Engineer: The binder is a nanobody, and the target is 7,8-dihydroneopterin aldolase from an unclassified gammaproteobacterium. The covered surface is mostly one face of a helix rich in acidic residues, with greasy side chains between them, bordered by a loop and a strand. Both sequences are numbered straight along the chain, not by an antibody scheme.

Target sequence: MDKVFIKSLEVETIIGIWESEKKTKQKIILDIEISVDAKSASLKDTIDATINYQKVAERIIDFTSNSSFQLVETLAEAICEIILDEFLSKWVKVTVTKIKAVKDVSFVGVTIERTQEK

Starting binder sequence: EVQLVESGGGLVRAGGSLRLSCAASLRIERGRFYIFGWFRQDPGKEREFVAAIAWRGGSTSYPDSVKGRFTISKDNARNAVYLQMNNLKPEDTAVYYCAVFEINLRTAEYDIYWGQGTQVTVSS

Modelled complex:
């Protein structure tokens, strides 16, 4: 499977609180893998038919920075849906990592993998 | 317009089980991301997150206080979500609310719709 990668997107977002309590943005890291169809891209004349990485990154940064998800899992799910639906990828894998989740410097995160097969 | 109707609450002894149901009158729209969740609240306290499920992709999440004891599930055909609560403790006594979070995938703005709640009482 041919894939493209967007790695180490740093985004500040509100995460962990869905109610109207005080909210502070947290820094997270997004790693995104997206399937491409190299045959179809060559038939469509442009690399943008294969997914323009800059447009994907800009779209996901904008969505994520303006979002207020309670859970990294549901944020990752939403990002997958955007990529599958708006960029017409057949497969996507998104990893969301919290950079400073606890006093210790350990990272915690989630990886979600989704397909368009139906 | 979204209407949520919870059922299945009641009185149960510690260690017992209950299954909550939430039926939603909801039309799934393109460009929207939906999360169904369960929250609970004691009088005078803030609502506490209990469980969530992403409607399309099915990812679930739980706080440590219920992980391993509670399971959220969904039935997309019936527009329903369920909360299976096992090994109930007196601390689980609360009004349980079903909620739907509707997120606009273009703007990231969201709306929350709440049910009226169902009482769960766990006696020692």
């Amino acid at each position: 499977m041919d894939k493209v990668f967007i790695k180490s997107l740093e985004v500040e977002t509100i995460i962990g609180i869905w109610e109207s309590e005080k909210k502070t943005k947290q820094k997270i890291i997004l790693d995104i893998e997206i399937s491409v169809d190299a045959k179809s891209a060559s038939l469509k004349d442009t690399i943008d038919a294969t997914i323009n990485y800059q447009k994907v990154a800009e779209r996901i940064i904008d969505f994520t920075s303006n979002s207020s998800f309670q859970l990294v899992e549901t944020l990752a799910e939403a990002i997958c849906e955007i990529i599958l639906d708006e960029f017409l990828s057949k497969w996507v894998k998104v990893t969301v990592t919290k950079i400073k989740a606890v006093k210790d410097v350990s990272f915690v995160g989630v990886t979600i993998e989704r397909t368009q097969e139906k | 317009e979204v209407q949520l109707v919870e059922s299945g609450g009641g009185l149960v002894r510690a260690g017992g089980s209950l299954r909550l149901s939430c039926a939603a009158s909801l039309r799934i729209e393109r460009g929207r991301f939906y999360i169904f969740g369960w929250f609970r609240q004691d009088p005078g306290k803030e609502r506490e997150f209990v469980a969530a499920i992403a409607w399309r992709g099915g990812s679930t999440s739980y706080p440590d206080s219920v992980k391993g004891r509670f399971t959220i599930s969904k039935d997309n055909a019936r527009n329903a979500v369920y909360l299976q609560m096992n090994n109930l403790k007196p601390e689980d006594t609360a009004v349980y609310y079903c909620a739907v979070f509707e997120i606009n995938l273009r703007t990231a703005e969201y709306d929350i719709y709440w049910g009226q709640g169902t009482q769960v009482t766990v006696s020692s």

How does the starting binder sit on that surface?

Analyst: All three binding loops take part. In CDR1, Phe33 covers the target's Phe69, Thr74, Glu77, Ala78 and Glu81, and Ile35 touches Phe69 and Thr74. In CDR2, Arg56 forms salt bridges with the target's Glu81 and Asp85, while Ser59 hydrogen-bonds to Glu77 and Arg114. In CDR3, Leu105 lies against Phe63 and Ile82. Structures and outcomes here are all computed: none of these binders has been made or tested, so every effect on binding is a prediction.

Engineer: The first candidate carries two mutations, arginine 30 to lysine in CDR1 and tyrosine 110 to glutamine in CDR3. What happens?

Analyst: It is predicted to stabilize the complex by a large margin and becomes the incumbent. The contacts don't explain why. Neither Arg30 nor Lys30 has a steady partner on the target, and residue 110 only grazes the target's Ser68 before and after. Because the mutations came together, neither can be given the credit.

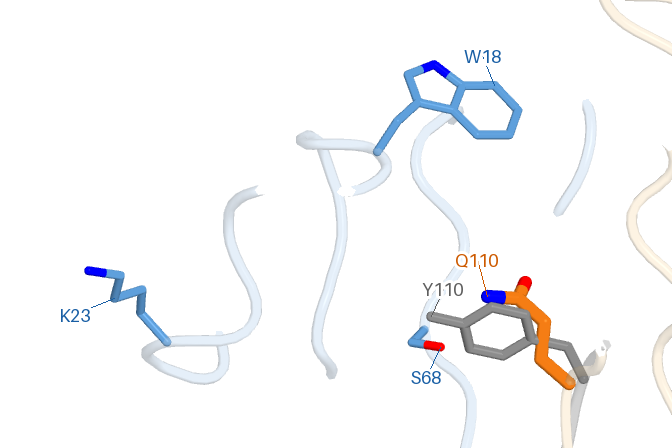
Close-up of tyrosine 110 to glutamine, with the old side chain gray, the new one orange, and the target's Trp18, Lys23 and Ser68 blue. Dashes in these pictures mark polar contacts in a single prediction; only those that persist from model to model count as bonds in the text.

Engineer: On that incumbent, phenylalanine 33 to methionine in CDR1 and serine 59 to arginine in CDR2, together?

Analyst: The pair ranks worse, so the incumbent stays. Met33 keeps the target's Glu77, Ala78 and Glu81 but gives up Phe69 and Thr74. Arg59 trades serine's hydrogen bonds for a salt bridge with Glu77, and it sits near the target's Arg114, positive beside positive. The whole pose also shifts, and Ile35 loses both its contacts. A likely reason is that one new charge pair doesn't repay the lost contacts, though the two mutations can't be separated here.

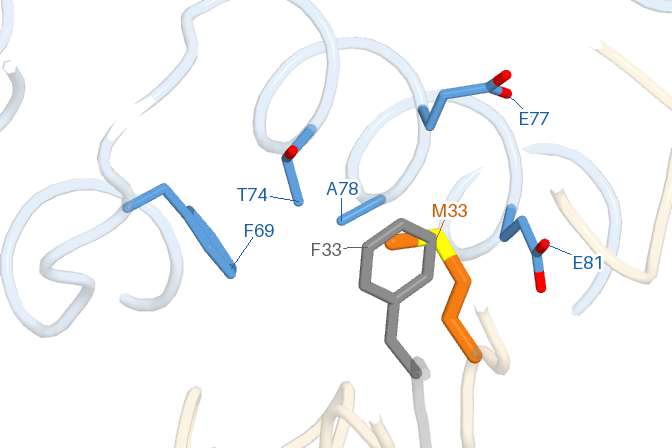
Close-up of phenylalanine 33 to methionine, with the target's Phe69, Thr74, Glu77, Ala78 and Glu81.

Engineer: Now four at once: alanine 54 to histidine, glycine 58 to leucine and serine 59 to glutamine in CDR2, plus alanine 108 to methionine in CDR3?

Analyst: This candidate scores far below the incumbent, which is kept. The model doesn't settle on a reliable pose, so there are no new contacts to interpret. What is put at risk is clear: Ala54 touches the target's Glu77, Ser59 hydrogen-bonds to Glu77 and Arg114, and Ala108 nestles against Phe63, Asn66 and Ser67. All four replacements are larger, so crowding is a plausible cause, but no single one can be blamed.

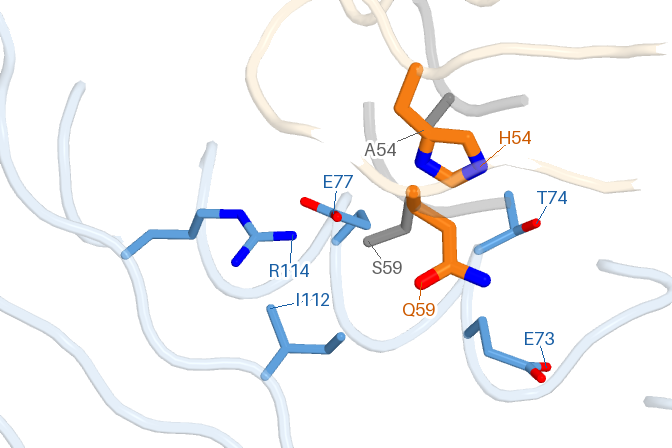
Close-up of alanine 54 to histidine and serine 59 to glutamine, with the target's Glu73, Thr74, Glu77, Ile112 and Arg114.

Engineer: Then a single mutation, alanine 54 to tyrosine?

Analyst: Predicted binding is greatly reduced, and the incumbent is unchanged. Ala54 is a small CDR2 residue resting against the target's Glu77. With tyrosine there, the predicted pose is again unreliable, so contacts can't settle the matter. One inference is that the present neighbours leave too little room for a large ring.

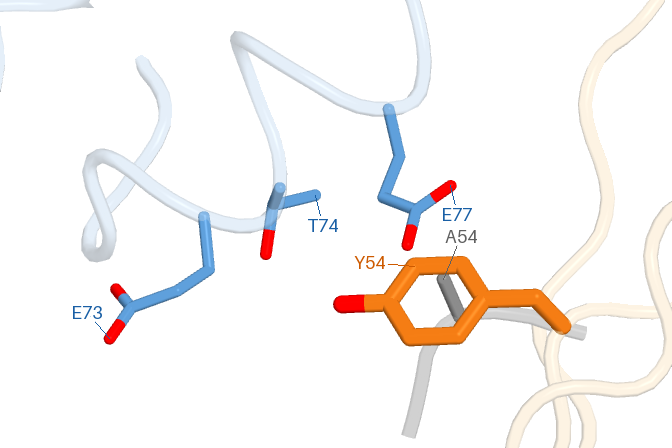
Close-up of alanine 54 to tyrosine, with the target's Glu73, Thr74 and Glu77.

Engineer: What about two phenylalanines in CDR2, alanine 54 to phenylalanine and glycine 57 to phenylalanine?

Analyst: The double mutant underperforms in silico by a wide margin, and the incumbent holds. This time there are contacts to read. Phe54 reaches the target's Thr74 and Glu77, and Phe57 covers Leu84 and Arg114. Arg56 also gains a hydrogen bond to Gln116. Yet in CDR1, Phe33 loses Phe69, and Ile35 loses Phe69 and Thr74. The inference is that the added CDR2 contacts come at CDR1's expense; which ring is responsible stays open.

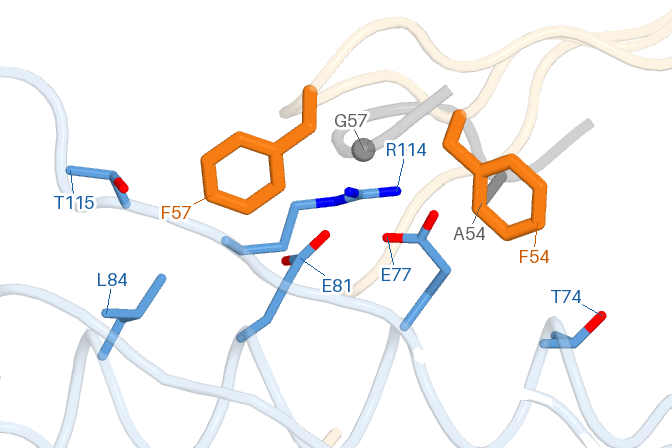
Close-up of alanine 54 to phenylalanine and glycine 57 to phenylalanine, with the target's Thr74, Glu77, Glu81, Leu84, Arg114 and Thr115.

Engineer: Glycine 57 to phenylalanine by itself, then?

Analyst: Predicted binding is essentially unchanged, so the mutation isn't carried forward. Gly57 has only light contact with the target. Phe57 spreads over Glu77, Glu81, Leu84, Arg114 and Glu117, and its backbone hydrogen-bonds to Glu77. Against that, Ser59 no longer rests on Glu77, and Ser61 leaves Leu71. Gains and losses may roughly cancel. It also shows that Phe57 alone doesn't bring the large penalty of the double mutant.

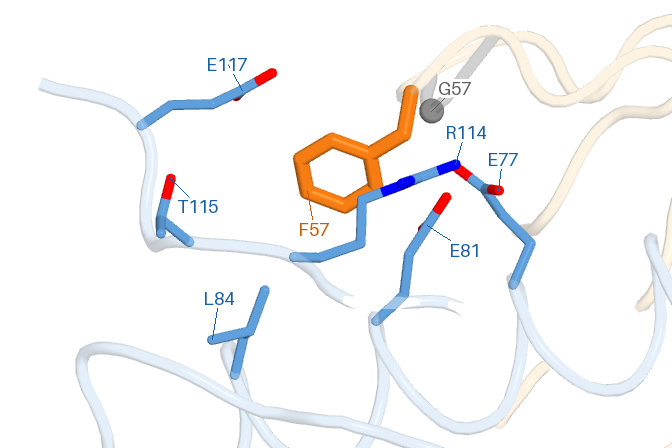
Close-up of glycine 57 to phenylalanine, with the target's Glu77, Glu81, Leu84, Arg114, Thr115 and Glu117.

Engineer: And serine 59 to arginine, without the methionine?

Analyst: It ranks far worse than the incumbent, which remains in place. Arg59 forms a salt bridge with the target's Glu77 and touches Ile112, but serine's hydrogen bonds to Glu77 and Arg114 are gone. Phe33 also loses Phe69 and Thr74, and Ile35 loses Phe69. Leu105 and Ile103 pick up a few contacts elsewhere. As an inference, the extra charge pairing is outweighed by what the smaller serine allowed.

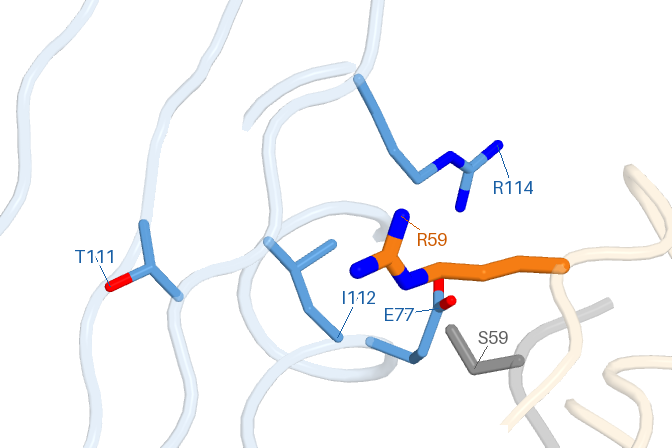
Close-up of serine 59 to arginine, with the target's Glu77, Thr111, Ile112 and Arg114.

Engineer: Another set of four: phenylalanine 33 to leucine in CDR1, with glycine 57 to arginine, serine 59 to isoleucine and serine 61 to isoleucine in CDR2?

Analyst: The set is predicted to destabilize the complex strongly, and the incumbent stands. No trustworthy pose emerges, so the effect can't be traced to particular contacts. Isoleucine at 59 cannot make the side-chain hydrogen bonds that serine makes to the target's Glu77 and Arg114, which may contribute. With four mutations together, that is as far as the evidence goes.

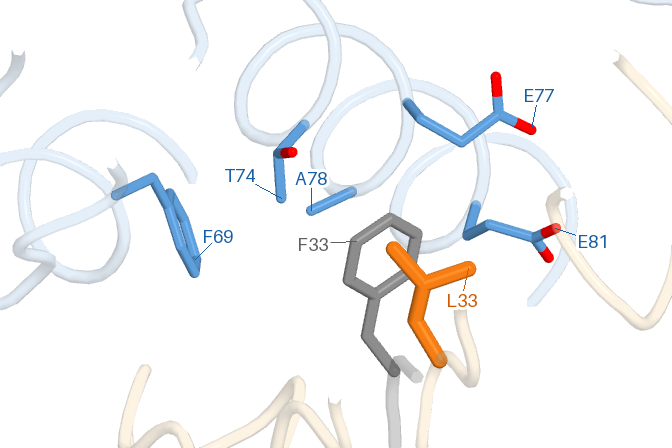
Close-up of phenylalanine 33 to leucine, with the target's Phe69, Thr74, Glu77, Ala78 and Glu81.

Engineer: Something smaller: isoleucine 35 to valine in CDR1?

Analyst: This one outperforms the incumbent in silico and replaces it. The change trims a greasy side chain slightly. Ile35 touches the target's Phe69 and Thr74, while Val35 keeps only Thr74. Fewer contacts don't explain a better rank, so the cause remains unknown, but as a single mutation it does earn the credit for the gain.

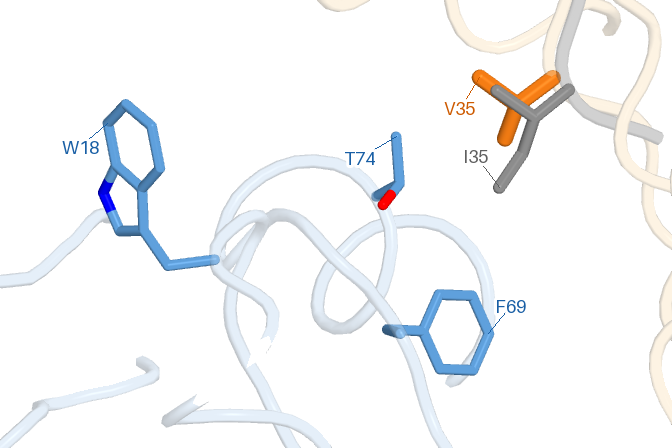
Close-up of isoleucine 35 to valine, with the target's Trp18, Phe69 and Thr74.

Engineer: With Val35 in place, take four CDR3 mutations: phenylalanine 101 to asparagine, asparagine 104 to aspartate, leucine 105 to arginine and glutamine 110 to glutamate?

Analyst: The candidate falls far below the incumbent, so none is adopted. Arg105 keeps the backbone hydrogen bond to the target's Arg59 and gains salt bridges with Asp85 and Glu86, but it abandons leucine's greasy contacts with Phe63 and Ile82. Glu110 finds a salt bridge with Lys22. Asn101 loses phenylalanine's contact with Gln70, and residue 104 hardly changes. The inference is that new charge pairs don't replace lost hydrophobic contact, with the blame shared among the four.

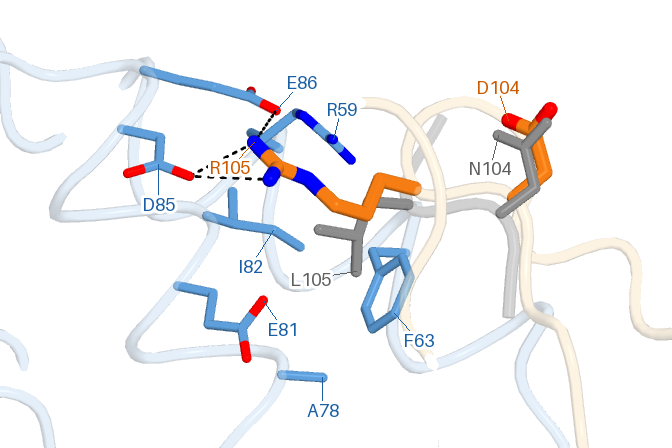
Close-up of asparagine 104 to aspartate and leucine 105 to arginine, with the target's Arg59, Phe63, Ala78, Glu81, Ile82, Asp85 and Glu86.

Engineer: Alanine 54 to tyrosine again, now beside Val35?

Analyst: Still far worse by prediction, and the incumbent doesn't move. The small alanine rests on the target's Glu77; with tyrosine the model once more gives no dependable placement. Valine's slightly smaller side chain at 35 evidently doesn't rescue it. Lack of room remains a reasonable inference, not something the contacts show.

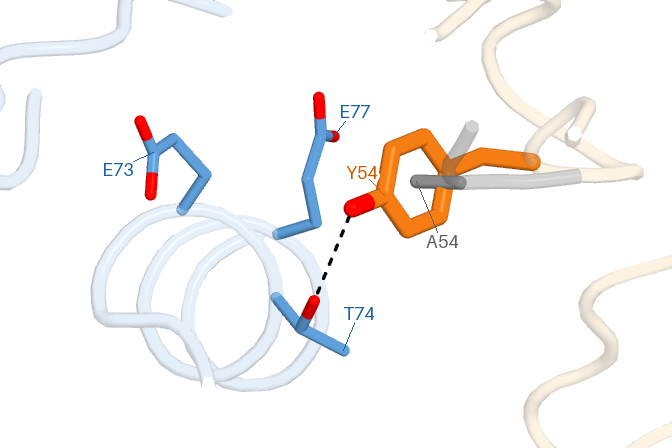
Close-up of alanine 54 to tyrosine beside Val35, with the target's Glu73, Thr74 and Glu77.

Engineer: What if that tyrosine comes with company: phenylalanine 33 to methionine, alanine 54 to tyrosine, glycine 57 to phenylalanine and serine 59 to arginine?

Analyst: Predicted binding is improved, and all four mutations enter the incumbent. Tyr54 now has a clear place, touching the target's Thr74 and Glu77 and hydrogen-bonding to Thr74. Phe57 covers Leu84, Arg114 and Glu117. Arg59 lies along Glu73 and Glu77, though near the positive Arg114. Met33 keeps Glu77, Ala78 and Glu81, and Arg56 gains a hydrogen bond to Gln116. Some contacts go, including Val35 with Thr74. Perhaps slimmer, flexible methionine helps make room for the tyrosine, but only the combination has been shown to work.

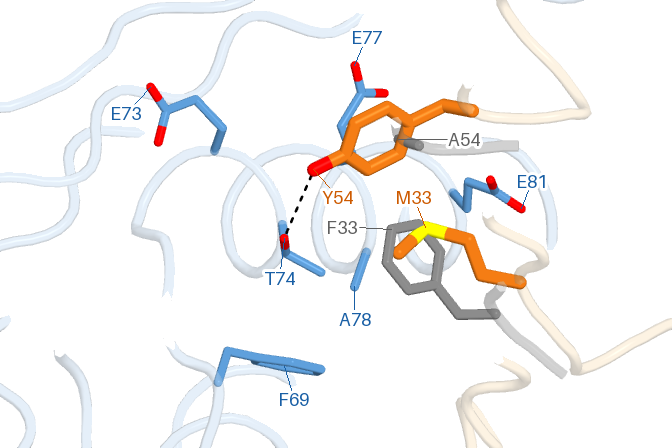
Close-up of phenylalanine 33 to methionine and alanine 54 to tyrosine, with the target's Phe69, Glu73, Thr74, Glu77, Ala78 and Glu81.

Engineer: Does that set need its phenylalanine? Try phenylalanine 57 back to glycine.

Analyst: The reversal scores far below the incumbent, so Phe57 stays. Glycine has no side chain to cover the target's Leu84 and Glu117, and only light contact with Arg114 remains. Arg56 also loses its contact and salt bridge with Glu117, while Arg59 gains a salt bridge with Glu77. The lost aromatic cover is the likely reason. Phe57 was neutral in the earlier setting, so its value depends on its neighbours.

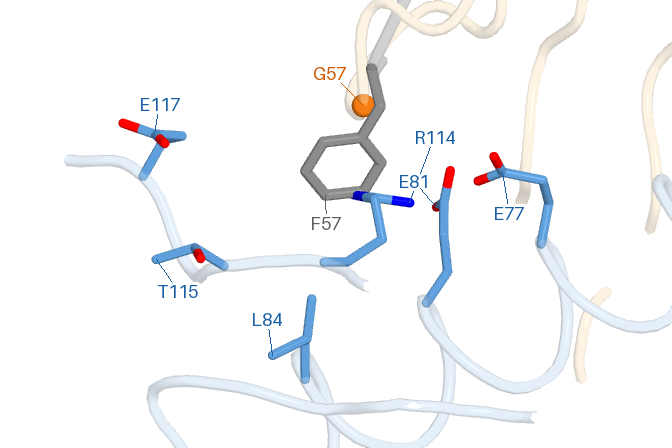
Close-up of phenylalanine 57 to glycine, with the target's Glu77, Glu81, Leu84, Arg114, Thr115 and Glu117.

Engineer: Next door in CDR2, arginine 56 to histidine?

Analyst: It is predicted to destabilize the complex badly, and the incumbent keeps its arginine. Arg56 holds salt bridges with the target's Glu81, Asp85 and Glu117 and a hydrogen bond to Gln116. His56 retains only Glu81, through contact and a hydrogen bond. Histidine is shorter and mostly uncharged at neutral pH, so a poorer match to this acidic cluster is the likely cause.

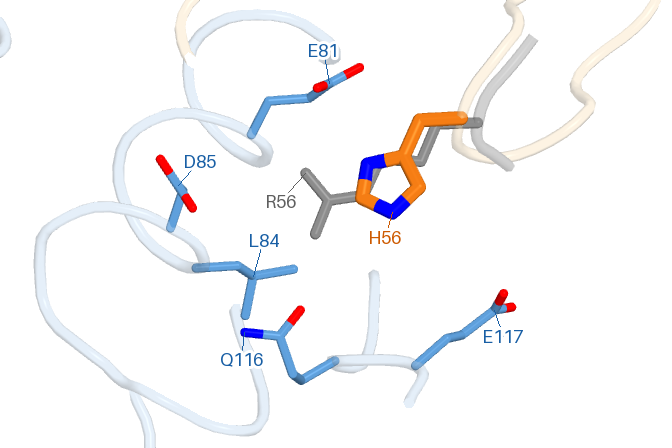
Close-up of arginine 56 to histidine, with the target's Glu81, Leu84, Asp85, Gln116 and Glu117.

Engineer: Phenylalanine 57 to tyrosine keeps the ring and adds a hydroxyl. How does it rank?

Analyst: Far worse than the incumbent, which is retained. Tyr57 still touches the target's Arg114 and picks up Glu81, but it gives up Leu84 and Glu117. The added polar group may suit the greasy contact with Leu84 less well; an aromatic ring alone is evidently not enough here.

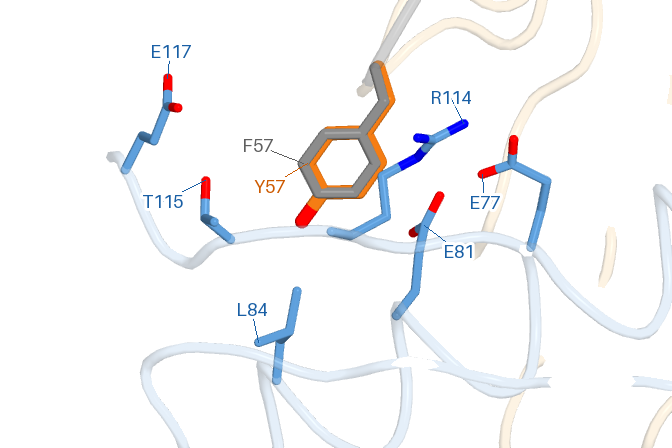
Close-up of phenylalanine 57 to tyrosine, with the target's Glu77, Glu81, Leu84, Arg114, Thr115 and Glu117.

Engineer: And tyrosine 54 to glutamate?

Analyst: The glutamate ranks worse, so the incumbent is unchanged. It still touches the target's Glu77 but loses both the contact and the hydrogen bond with Thr74. It also brings a negative charge close to Glu77 and Glu81. Repulsion between like charges is the probable reason.

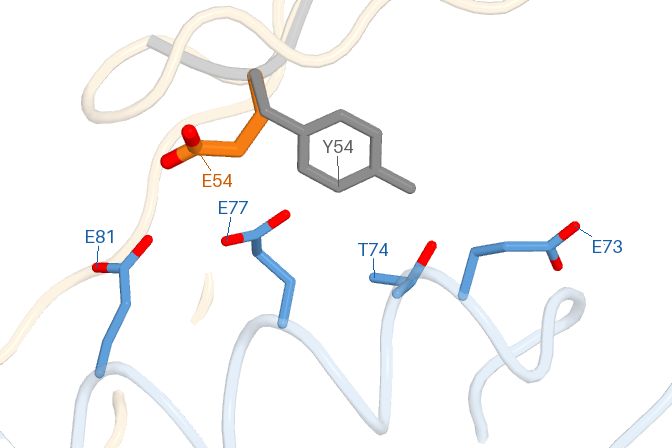
Close-up of tyrosine 54 to glutamate, with the target's Glu73, Thr74, Glu77 and Glu81.

Engineer: Which design stands as the overall best?

Analyst: The one with Lys30, Met33, Val35, Tyr54, Phe57, Arg59 and Gln110. It is predicted to bind far better than the start, and its modelled interface is confident.

Final binder sequence: EVQLVESGGGLVRAGGSLRLSCAASLRIEKGRMYVFGWFRQDPGKEREFVAAIYWRFGRTSYPDSVKGRFTISKDNARNAVYLQMNNLKPEDTAVYYCAVFEINLRTAEQDIYWGQGTQVTVSS

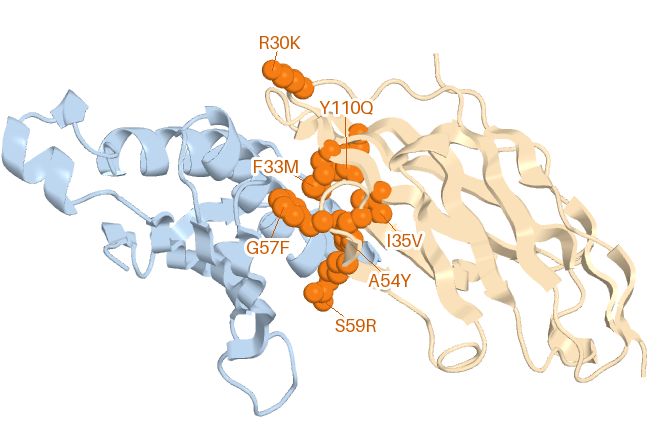
The whole final complex, with the target pale blue, the binder pale orange, and the side chains that differ from the start shown as orange spheres.

Engineer: So what does this target want from a binder?

Analyst: The predictions favor a positive, long side chain at 56, where arginine serves the target's Glu81, Asp85 and Glu117; histidine falls well short. At 57 they favor phenylalanine over Leu84, Arg114 and Glu117, once its neighbours are in place. Tyrosine and glycine both do much worse there, although glycine was about equal in the earlier setting.

At 54, tyrosine suits Thr74 and Glu77 only alongside Met33, Phe57 and Arg59. Alone it fails twice, and glutamate in its place puts negative against negative. Arginine at 59 likewise fails without the full set, so neither it nor Met33 is a safe change in isolation. Valine at 35 is favored over isoleucine, for reasons the contacts don't reveal.

In CDR3, keep Leu105 greasy against Phe63, Ala78 and Ile82. Replacing it with arginine went badly, though alongside three other mutations. Ile103 against Phe69 and the small Ala108 against Phe63, Asn66 and Ser67 complete that side; a larger residue at 108 was tried only within a failing group. Gln110 reaches the backbone of Ser68, but its own share of the early gain is unknown.

Above all, avoid adding acids facing the glutamates, trading greasy contacts for charge pairs, or judging a CDR2 mutation apart from its neighbours.